Side chains for a binder to the UPF0235 protein CMI59_09585

The surface covered by this binder mixes greasy patches on strands with loops that carry charge and many prolines. It belongs to the UPF0235 protein CMI59_09585 from Parvibaculum, and the sequence shown may be one domain of it.

Target sequence: MRPPLPGDLPVRRAPDGVLVALKVTPKSGANRIEGLVGDGDGTRLRLRVTAAPEKGKANEAVMKLVAKAWGLPKSSLSIASGETAPLKMLLVRGDSAVLEEDIAAYIRGLS

The binder is a helical miniprotein of 78 residues, and the first baseline is this sequence.

Starting binder: SKSFRKYFLEYMFALLELLAKIEDEEDKKIMKEYIKEMMKNRKDAEKTKELFEEYAKKFKDKEIQKEVEELFKKYMGQ

Folding the sequences together gives this model.
Amino acid sequence: MRPPLPGDLPVRRAPDGVLVALKVTPKSGANRIEGLVGDGDGTRLRLRVTAAPEKGKANEAVMKLVAKAWGLPKSSLSIASGETAPLKMLLVRGDSAVLEEDIAAYIRGLS
Amino acid sequence: SKSFRKYFLEYMFALLELLAKIEDEEDKKIMKEYIKEMMKNRKDAEKTKELFEEYAKKFKDKEIQKEVEELFKKYMGQ
């Protein structure tokens, strides 16, 4: 297995957890983690949230959705970059090896 | 070529990892702004190269500057 190839899962180890590249679509009809999407600059995990994009509402909805889906404390999540953009980098604090494996397994289970 | 865009997200991942190690508050602010501008302009190869050239020299800690330059060469160069 070759880190750090583009096209692999959008999950990378960091000193205090993992980073996940997300594509977030606000003002959707539901809150959902959909699956992988990509373009010429890499693969992302697509999320849809019903919340508006303004005033951090979408970011809070993203963290709530992810915390529930992955069984993690919301306090372990933060938006490391892209707070006002659809492309967001999510930091998930915790044991990086365990988190990388668990999140990768979750993403692979999406069809 | 699979050019600068193939590894763009890898560069962003690497910069965020480096940001977590920066102790100087001014350099943290510079790195955060750099990452933000790069993500905003991710589809514009000329602009992202211009941003690199502009921001790399702003870092007070020259070891951070060197690491940013090495990461750019690794993921965005060639």

On the target, the strands offer greasy side chains such as L19, A21, L87 and M89, with the positive charges of R12 and R44 among them. The loops add P3, P6, P10 and P15, the positive R2, and the negative D39 and D41. A binder therefore has to match grease with grease and charge with opposite charge. The structures and binding effects described here are plausible, but all of them are computed and none is measured.

Each round puts one or more substitutions into the baseline, the best design so far. A better variant becomes the new baseline, and otherwise the baseline stays.

Does L16Y make this binder stickier to the target? Position 16 lies in the binder's first helix. The model gives the starting design no reliable placement on the target, so what L16 touches is unknown. The substitution swaps a greasy, mid-sized side chain for a larger aromatic one with a hydroxyl.

Prediction: No, less sticky. The baseline stays. The variant has no dependable placement either, so the contacts cannot explain the result.

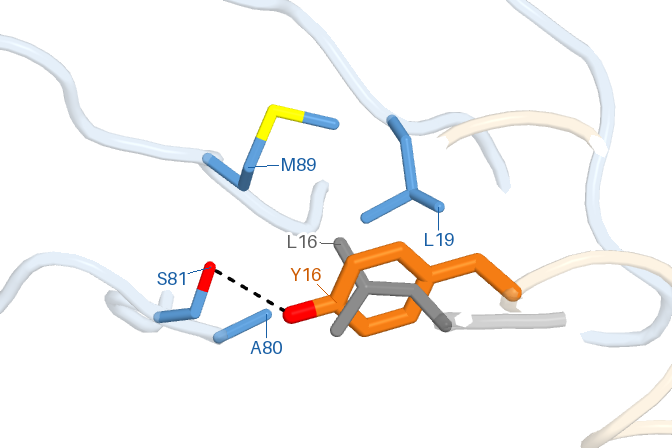
Close-up of L16Y, with the old side chain gray, the new one orange, and the target's L19, A80, S81 and M89 blue. Each close-up shows one of several predicted models, with close polar atoms joined by dashes; the discussion ignores those that don't recur across predictions.

Is binding to the target worse or better with E10D/E17A/Q78N? Positions 10 and 17 are in the first helix, and 78 is in the loop at the chain's end. Their earlier contacts are unknown, for the same lack of a reliable placement. E10D keeps a negative charge on a shorter side chain, E17A removes one, and Q78N shortens an amide.

Prediction: Better, and this variant becomes the baseline. D10 now forms a salt bridge with the target's R12, an attraction of opposite charges that probably helps. A17 lies loosely near P15 and L19 of the target, and N78 has no lasting contact. The three changes came together, so none can claim the gain.

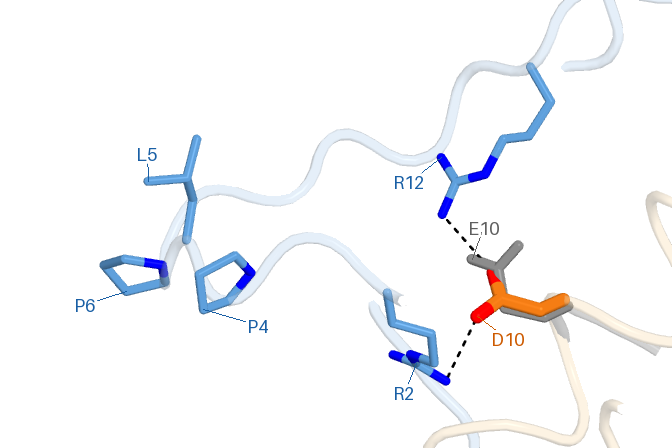
Close-up of E10D, with the target's R2, P4, L5, P6 and R12.

Say whether F8H/L16W/R42Y hurts or helps the binder's binding to the target. In the baseline, F8 on the first helix rests against the target's D41. L16 sits among L19, A80, S81 and M89. R42, in a binder loop, pairs with the acidic D39 and D41 and lies against L87, though it is also near the like-charged R44.

Prediction: Hurts. The baseline stays. The model loses its reliable placement, so no new contacts can be read. Losing the positive charge of R42 beside two acids may contribute, but the round does not separate the three changes.

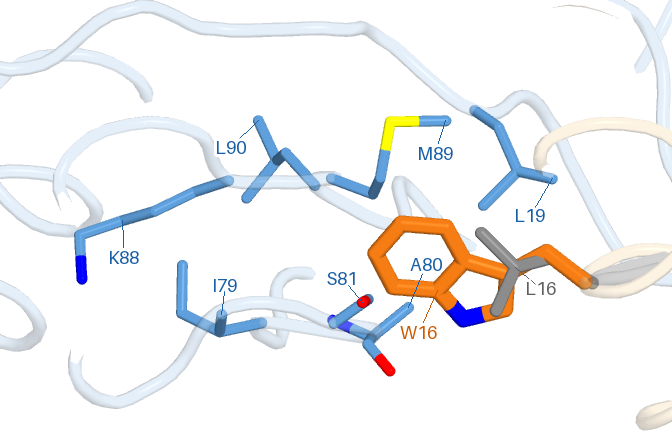
Close-up of L16W, laid onto the earlier design's pose, with the target's L19, A80, S81, M89 and neighbors.

Does R5K/A20Q make this binder stickier to the target? Both positions are in the first helix. R5 only grazes the target's G40 and D41, while A20 rests on P15. One substitution trades one positive side chain for another, and the other turns a small side chain into a longer, polar one.

Prediction: Yes, stickier, and the variant is carried forward. K5 keeps the same light touch. Q20 still covers P15, now reaches D16, and its side chain hydrogen-bonds to the backbone of D16. That added polar reach may help, though the two changes are not separated. Elsewhere, the binder's L9 now lies against R44.

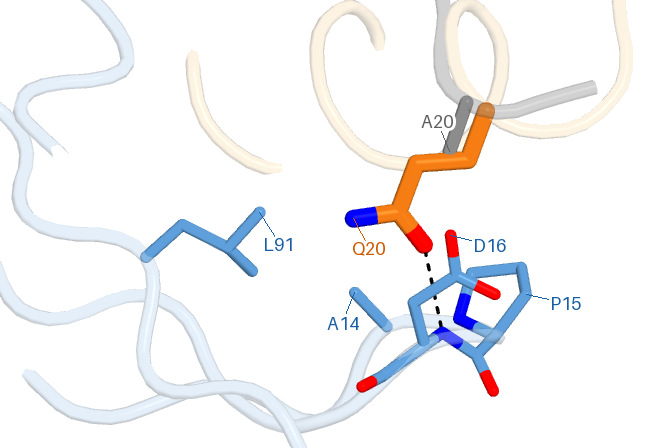
Close-up of A20Q, with the target's A14, P15, D16 and L91.

Is binding to the target worse or better with K5N/K21Q/Y75N? K5 lies lightly near the target's G40 and D41, and K21, also on the first helix, covers P15. Y75, on the last helix, has no lasting contact. The set removes two positive charges and an aromatic ring.

Prediction: Much worse. The baseline stays. The variant has no trustworthy placement. Taking a positive charge away from near D41 may be part of the cause, but the effect cannot be divided among the three.

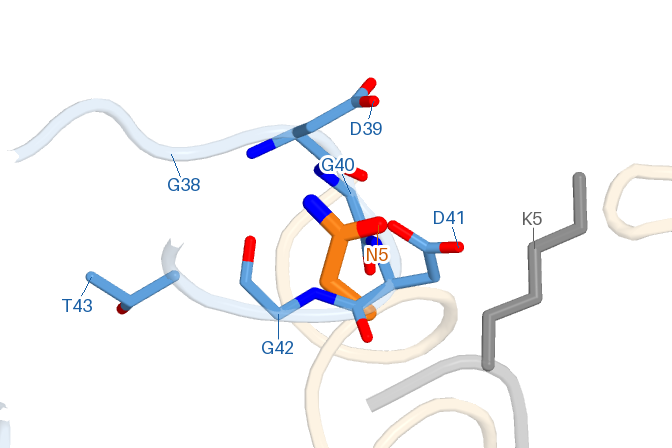
Close-up of K5N, laid onto the earlier design's pose, with the target's D39, G40, D41, G42 and neighbors.

Say whether Y7I/Q20V hurts or helps the binder's binding to the target. Y7 is on the first helix and has no lasting contact with the target. Q20 covers P15 and D16, and its side chain hydrogen-bonds to the backbone of D16. Both replacements are greasy and carry no polar group.

Prediction: Hurts, by a large margin. The baseline stays. No dependable placement remains. Valine's side chain cannot form the hydrogen bond that glutamine made, but that alone does not account for so large a drop, and Y7I may matter too.

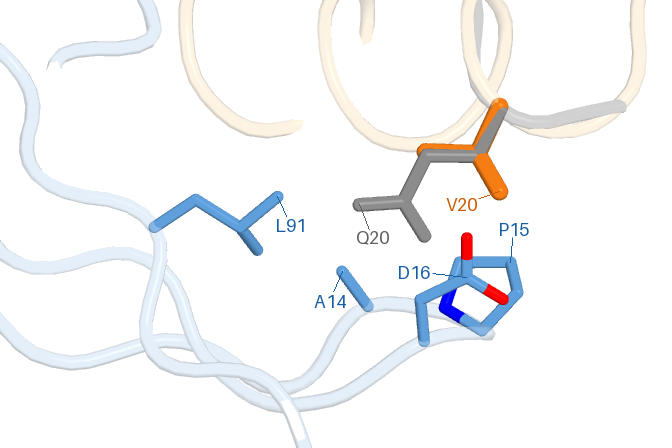
Close-up of Q20V, laid onto the earlier design's pose, with the target's A14, P15, D16 and L91.

Does K6E/L9N/K43M make this binder stickier to the target? K6, on the first helix, grazes G40 and D41. L9, one turn along, lies against the target's A21, G42, R44 and M89, and its backbone hydrogen-bonds with that of D41. K43, in a loop, is only loosely near D39.

Prediction: No, much less sticky. The baseline stays. The variant's placement is lost. Asparagine is polar where leucine met greasy A21 and M89, which is one likely cost, though the other two changes could share the blame.

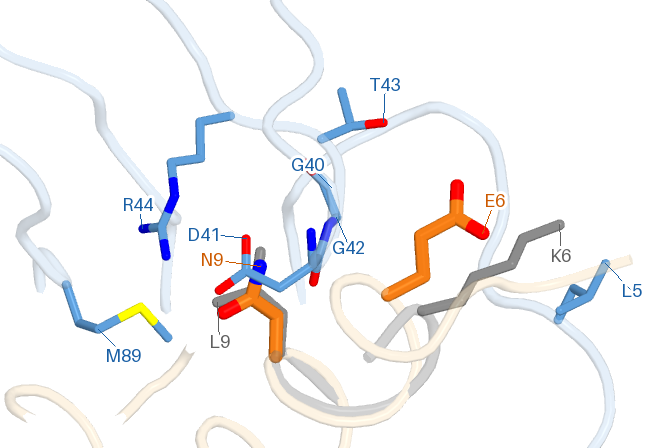
Close-up of L9N and K6E, laid onto the earlier design's pose, with the target's L5, D41, G42, R44, M89 and neighbors.

Is binding to the target worse or better with Y7F/A17W/Q20K? Y7 has no lasting contact. A17 sits against the target's A14, and Q20 still covers P15 and D16 with its hydrogen bond to the D16 backbone. The substitutions remove a hydroxyl, put the largest side chain in place of a very small one, and add a positive charge.

Prediction: Much worse. The baseline stays. The model finds no reliable placement. Tryptophan may be too bulky where alanine sat close to A14, but the round does not test it alone.

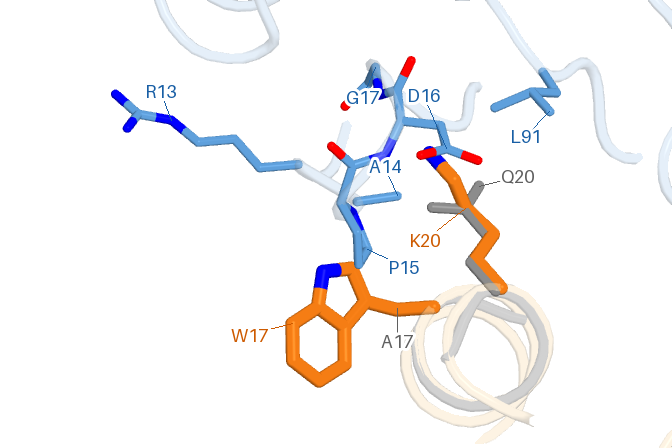
Close-up of A17W and Q20K, laid onto the earlier design's pose, with the target's A14, P15, D16, L91 and neighbors.

Say whether F8H/R42N/K74I hurts or helps the binder's binding to the target. F8 rests on D41. R42 forms salt bridges with D39 and D41 and lies against L87. K74, on the last helix, has no lasting contact.

Prediction: Hurts, by a large margin. The baseline stays, and the variant has no clear placement. Asparagine is neutral, so it cannot replace arginine's charge pairing with the two acids. That is a plausible cause, not an isolated one.

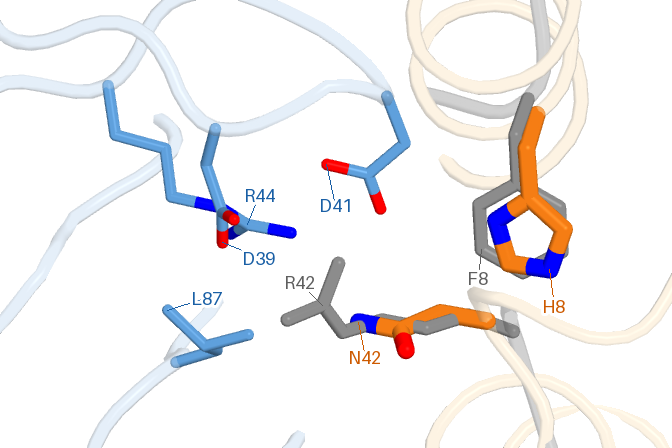
Close-up of R42N and F8H, laid onto the earlier design's pose, with the target's D39, D41, R44 and L87.

Does L9I/F13Y/K43T make this binder stickier to the target? L9 lies against A21, G42, R44 and M89, with its backbone bonded to that of D41. F13, midway along the first helix, is buried among the target's P10, R12, L19, V20, A21 and M89. K43 is loosely near D39.

Prediction: No, much less sticky. The baseline stays. Placement is lost here as well. Tyrosine brings a polar hydroxyl to a largely greasy site, which may be unwelcome. The contacts do not show how much each change matters.

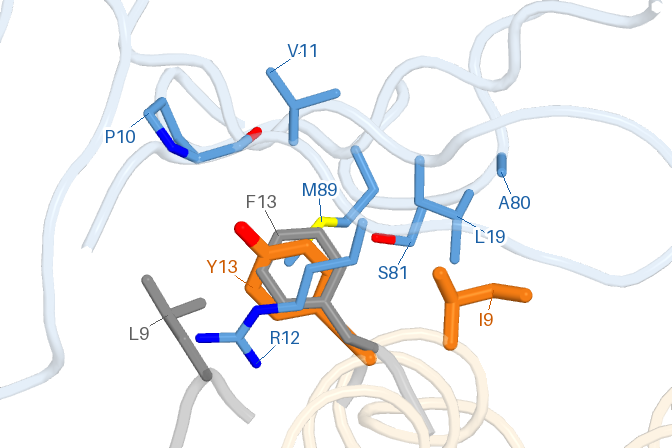
Close-up of F13Y and L9I, with the target's P10, R12, L19, A80, M89 and neighbors.

Is binding to the target worse or better with L9D? This substitution stands alone. It puts a negative charge where leucine lies against A21, G42, R44 and M89, and where the binder's backbone bonds to that of D41.

Prediction: Much worse. The baseline stays. The variant has no trustworthy placement, and since nothing else changed, the loss belongs to this substitution. A charged side chain is a poor match for A21 and M89, and it probably also repels the nearby acid D41.

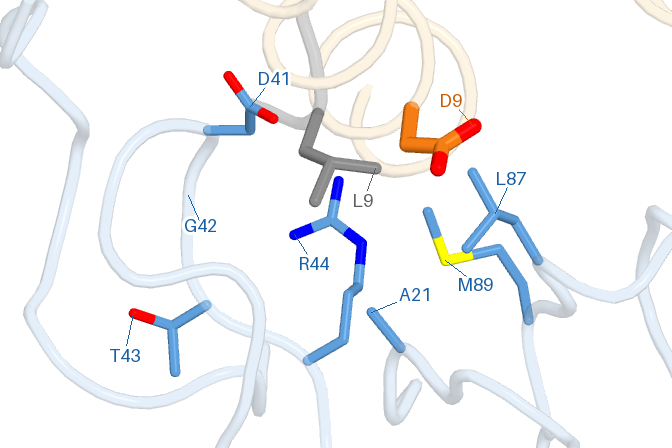
Close-up of L9D, with the target's A21, D41, G42, R44, M89 and neighbors.

Say whether L16V hurts or helps the binder's binding to the target. L16 now lies against the target's L19 and M89. Valine is also greasy but slightly smaller, and it is the only change.

Prediction: Helps, by a large margin, and the variant becomes the baseline. V16 keeps L19 and M89 and adds A80. The binder's M39, on its second helix, now meets L87, while Q20 gives up its hydrogen bond and contact with D16. A smaller greasy side chain may simply fit better here, and the gain belongs to this substitution.

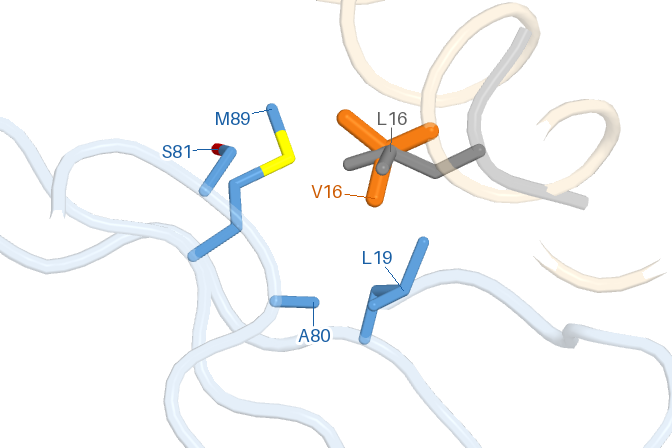
Close-up of L16V, with the target's L19, A80, S81 and M89.

Does L9I/F13D/R42M make this binder stickier to the target? L9 lies against A21, G42 and R44 and keeps its backbone bond with D41. F13 fills the site formed by P10, R12, L19, V20, A21 and M89. R42 pairs with D39 and D41 and covers L87.

Prediction: No, much less sticky. The baseline stays. The model cannot place the variant reliably. Putting a charge in F13's mostly greasy surroundings is a likely cost, but all three positions touch the target, and the round cannot rank them.

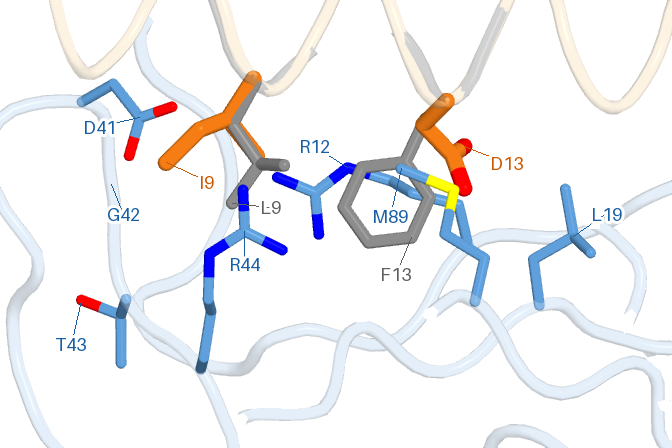
Close-up of F13D and L9I, laid onto the earlier design's pose, with the target's R12, L19, D41, R44, M89 and neighbors.

Is binding to the target worse or better with D10S/F13W/L19S? D10 holds its salt bridge with the target's R12, and F13 sits among P10, R12, L19, V20, A21 and M89. The binder's own L19, also on the first helix, only brushes the target's A80.

Prediction: Much worse. The baseline stays, and no dependable placement is found. Serine has no charge to pair with R12, which may be one cause. The wider tryptophan or the loss of the binder's L19 could be others.

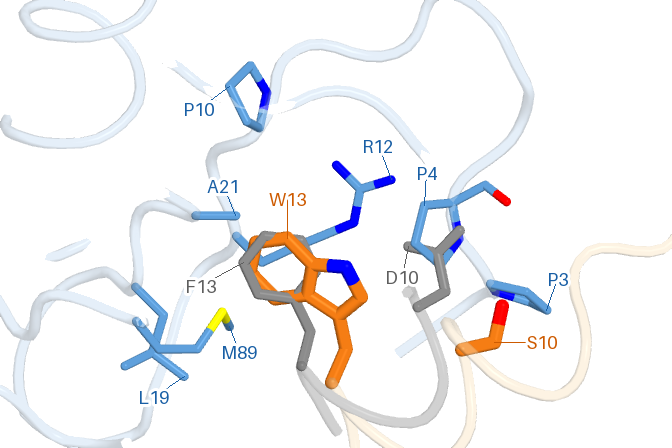
Close-up of F13W and D10S, with the target's P3, P10, R12, L19, M89 and neighbors.

Say whether S3E/F8N/D10F hurts or helps the binder's binding to the target. S3, near the start of the first helix, has no lasting contact. F8 rests on D41, and D10 pairs with R12.

Prediction: Hurts, by a large margin. The baseline stays. Placement fails for this variant. Phenylalanine cannot supply the negative charge that met R12, a likely part of the loss, though F8N removes a contacting aromatic ring in the same round.

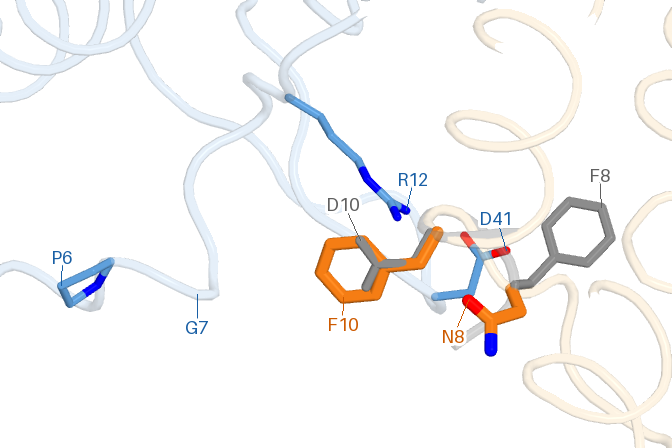
Close-up of D10F and F8N, with the target's P6, G7, R12 and D41.

Does M39E/A45E/F72Y make this binder stickier to the target? M39, on the second helix, lies against L87. A45 on the third helix and F72 on the last have no lasting contact with the target.

Prediction: Yes, stickier, and the variant is carried forward. E39 still covers L87 and adds a salt bridge with R44, an attraction that probably helps. E45 and Y72 remain without lasting contacts, and R42 loses its pairing with D39. The changes came together, so the credit stays shared.

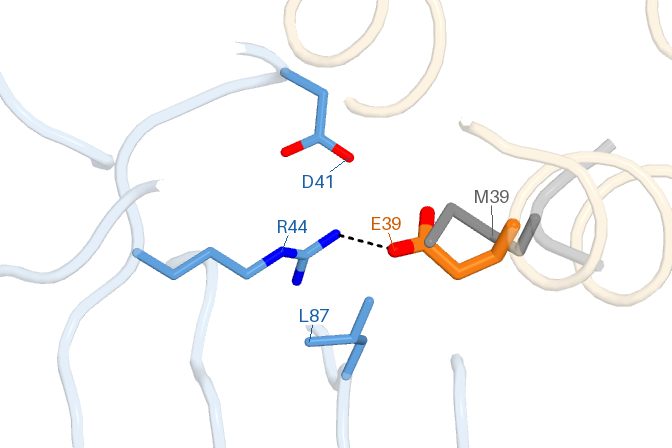
Close-up of M39E, with the target's D41, R44 and L87.

Is binding to the target worse or better with K6E/D10E/G77V? K6 has no lasting contact in this baseline, and neither does G77 in the end loop. D10 pairs with R12. The substitutions reverse one charge, lengthen an acid, and add a small greasy side chain.

Prediction: Better, and the variant becomes the baseline. E6 lies against the target's L5 and G42, and its side chain hydrogen-bonds to the backbone of T43. E10 keeps the salt bridge with R12 and adds P6, perhaps because it is longer. V77 lies loosely near R2. Nearby, K5 covers G40, and Y7 meets R2 and hydrogen-bonds through its side chain to the backbone of P3. In exchange, L9 leaves A21 and F13 leaves V20. No single change can claim the gain.

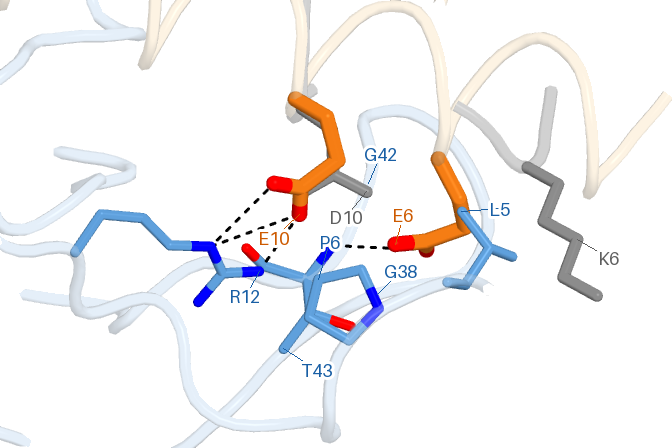
Close-up of D10E and K6E, with the target's L5, P6, R12, G42, T43 and neighbors.

Say whether N78Q hurts or helps the binder's binding to the target. N78, in the end loop, hydrogen-bonds to the target's R2. Glutamine carries the same amide on a longer side chain.

Prediction: Neither; about unchanged, so the baseline stays. Q78 has only a loose touch on R2 in place of the hydrogen bond. That bond therefore seems to add little to the predicted binding.

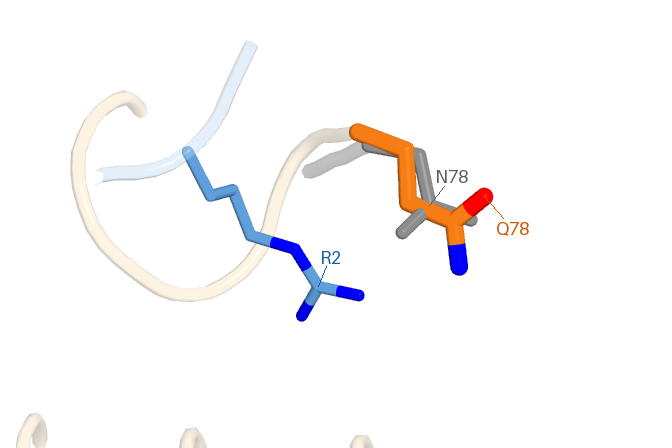
Close-up of N78Q, with the target's R2.

The best design overall is the one that gained K6E/D10E/G77V. Its predicted binding is far better than that of the starting design, and the model now places it on the target with confidence.

Best binder: SKSFKEYFLEYMFALVALLQKIEDEEDKKIMKEYIKEMEKNRKDEEKTKELFEEYAKKFKDKEIQKEVEELYKKYMVN

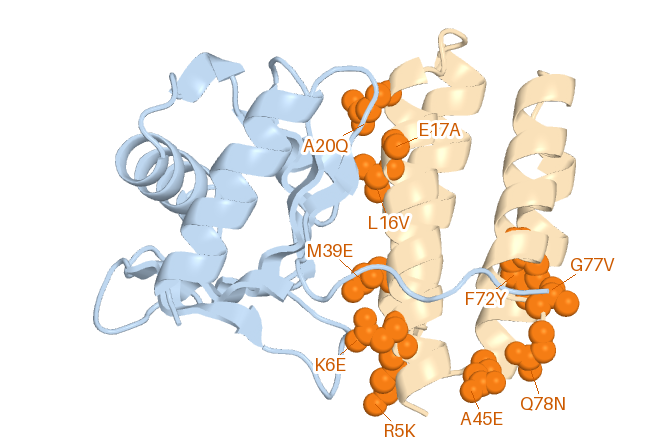
The whole final complex, with the target pale blue, the binder pale orange, and the side chains that differ from the start shown as orange spheres.

What does this target want from a binder? The predictions favor a first helix that carries most of the interface, greasy at its center and charged where the target offers the opposite charge. Position 16 gives the clearest lesson. Valine beats leucine when tested alone, tyrosine loses alone in the starting design, and tryptophan loses in company, so a compact greasy side chain looks best against L19, A80 and M89.

Position 9 favors leucine. Aspartate fails there alone, while asparagine and isoleucine fail only alongside other changes. Position 13 favors phenylalanine, with tyrosine, tryptophan and aspartate all in losing sets. Phenylalanine at 8 and alanine at 17 also look worth keeping, on similarly shared evidence.

For charge, the predictions favor an acid at 10 to meet R12, glutamate at 39 to meet R44, and arginine at 42 to meet D41. Lysine serves at 5, near G40. Glutamate at 6 appears in both a losing and a winning set, so its value depends on its company or remains unsettled. Glutamine at 20 covers P15, but its hydrogen bond to D16 seems dispensable, since binding is predicted to improve without it. At 78, asparagine and glutamine serve about equally.

What the predictions advise against is a charge at position 9, a bulky aromatic at 16, and, with less certainty, neutral replacements at 10 and 42.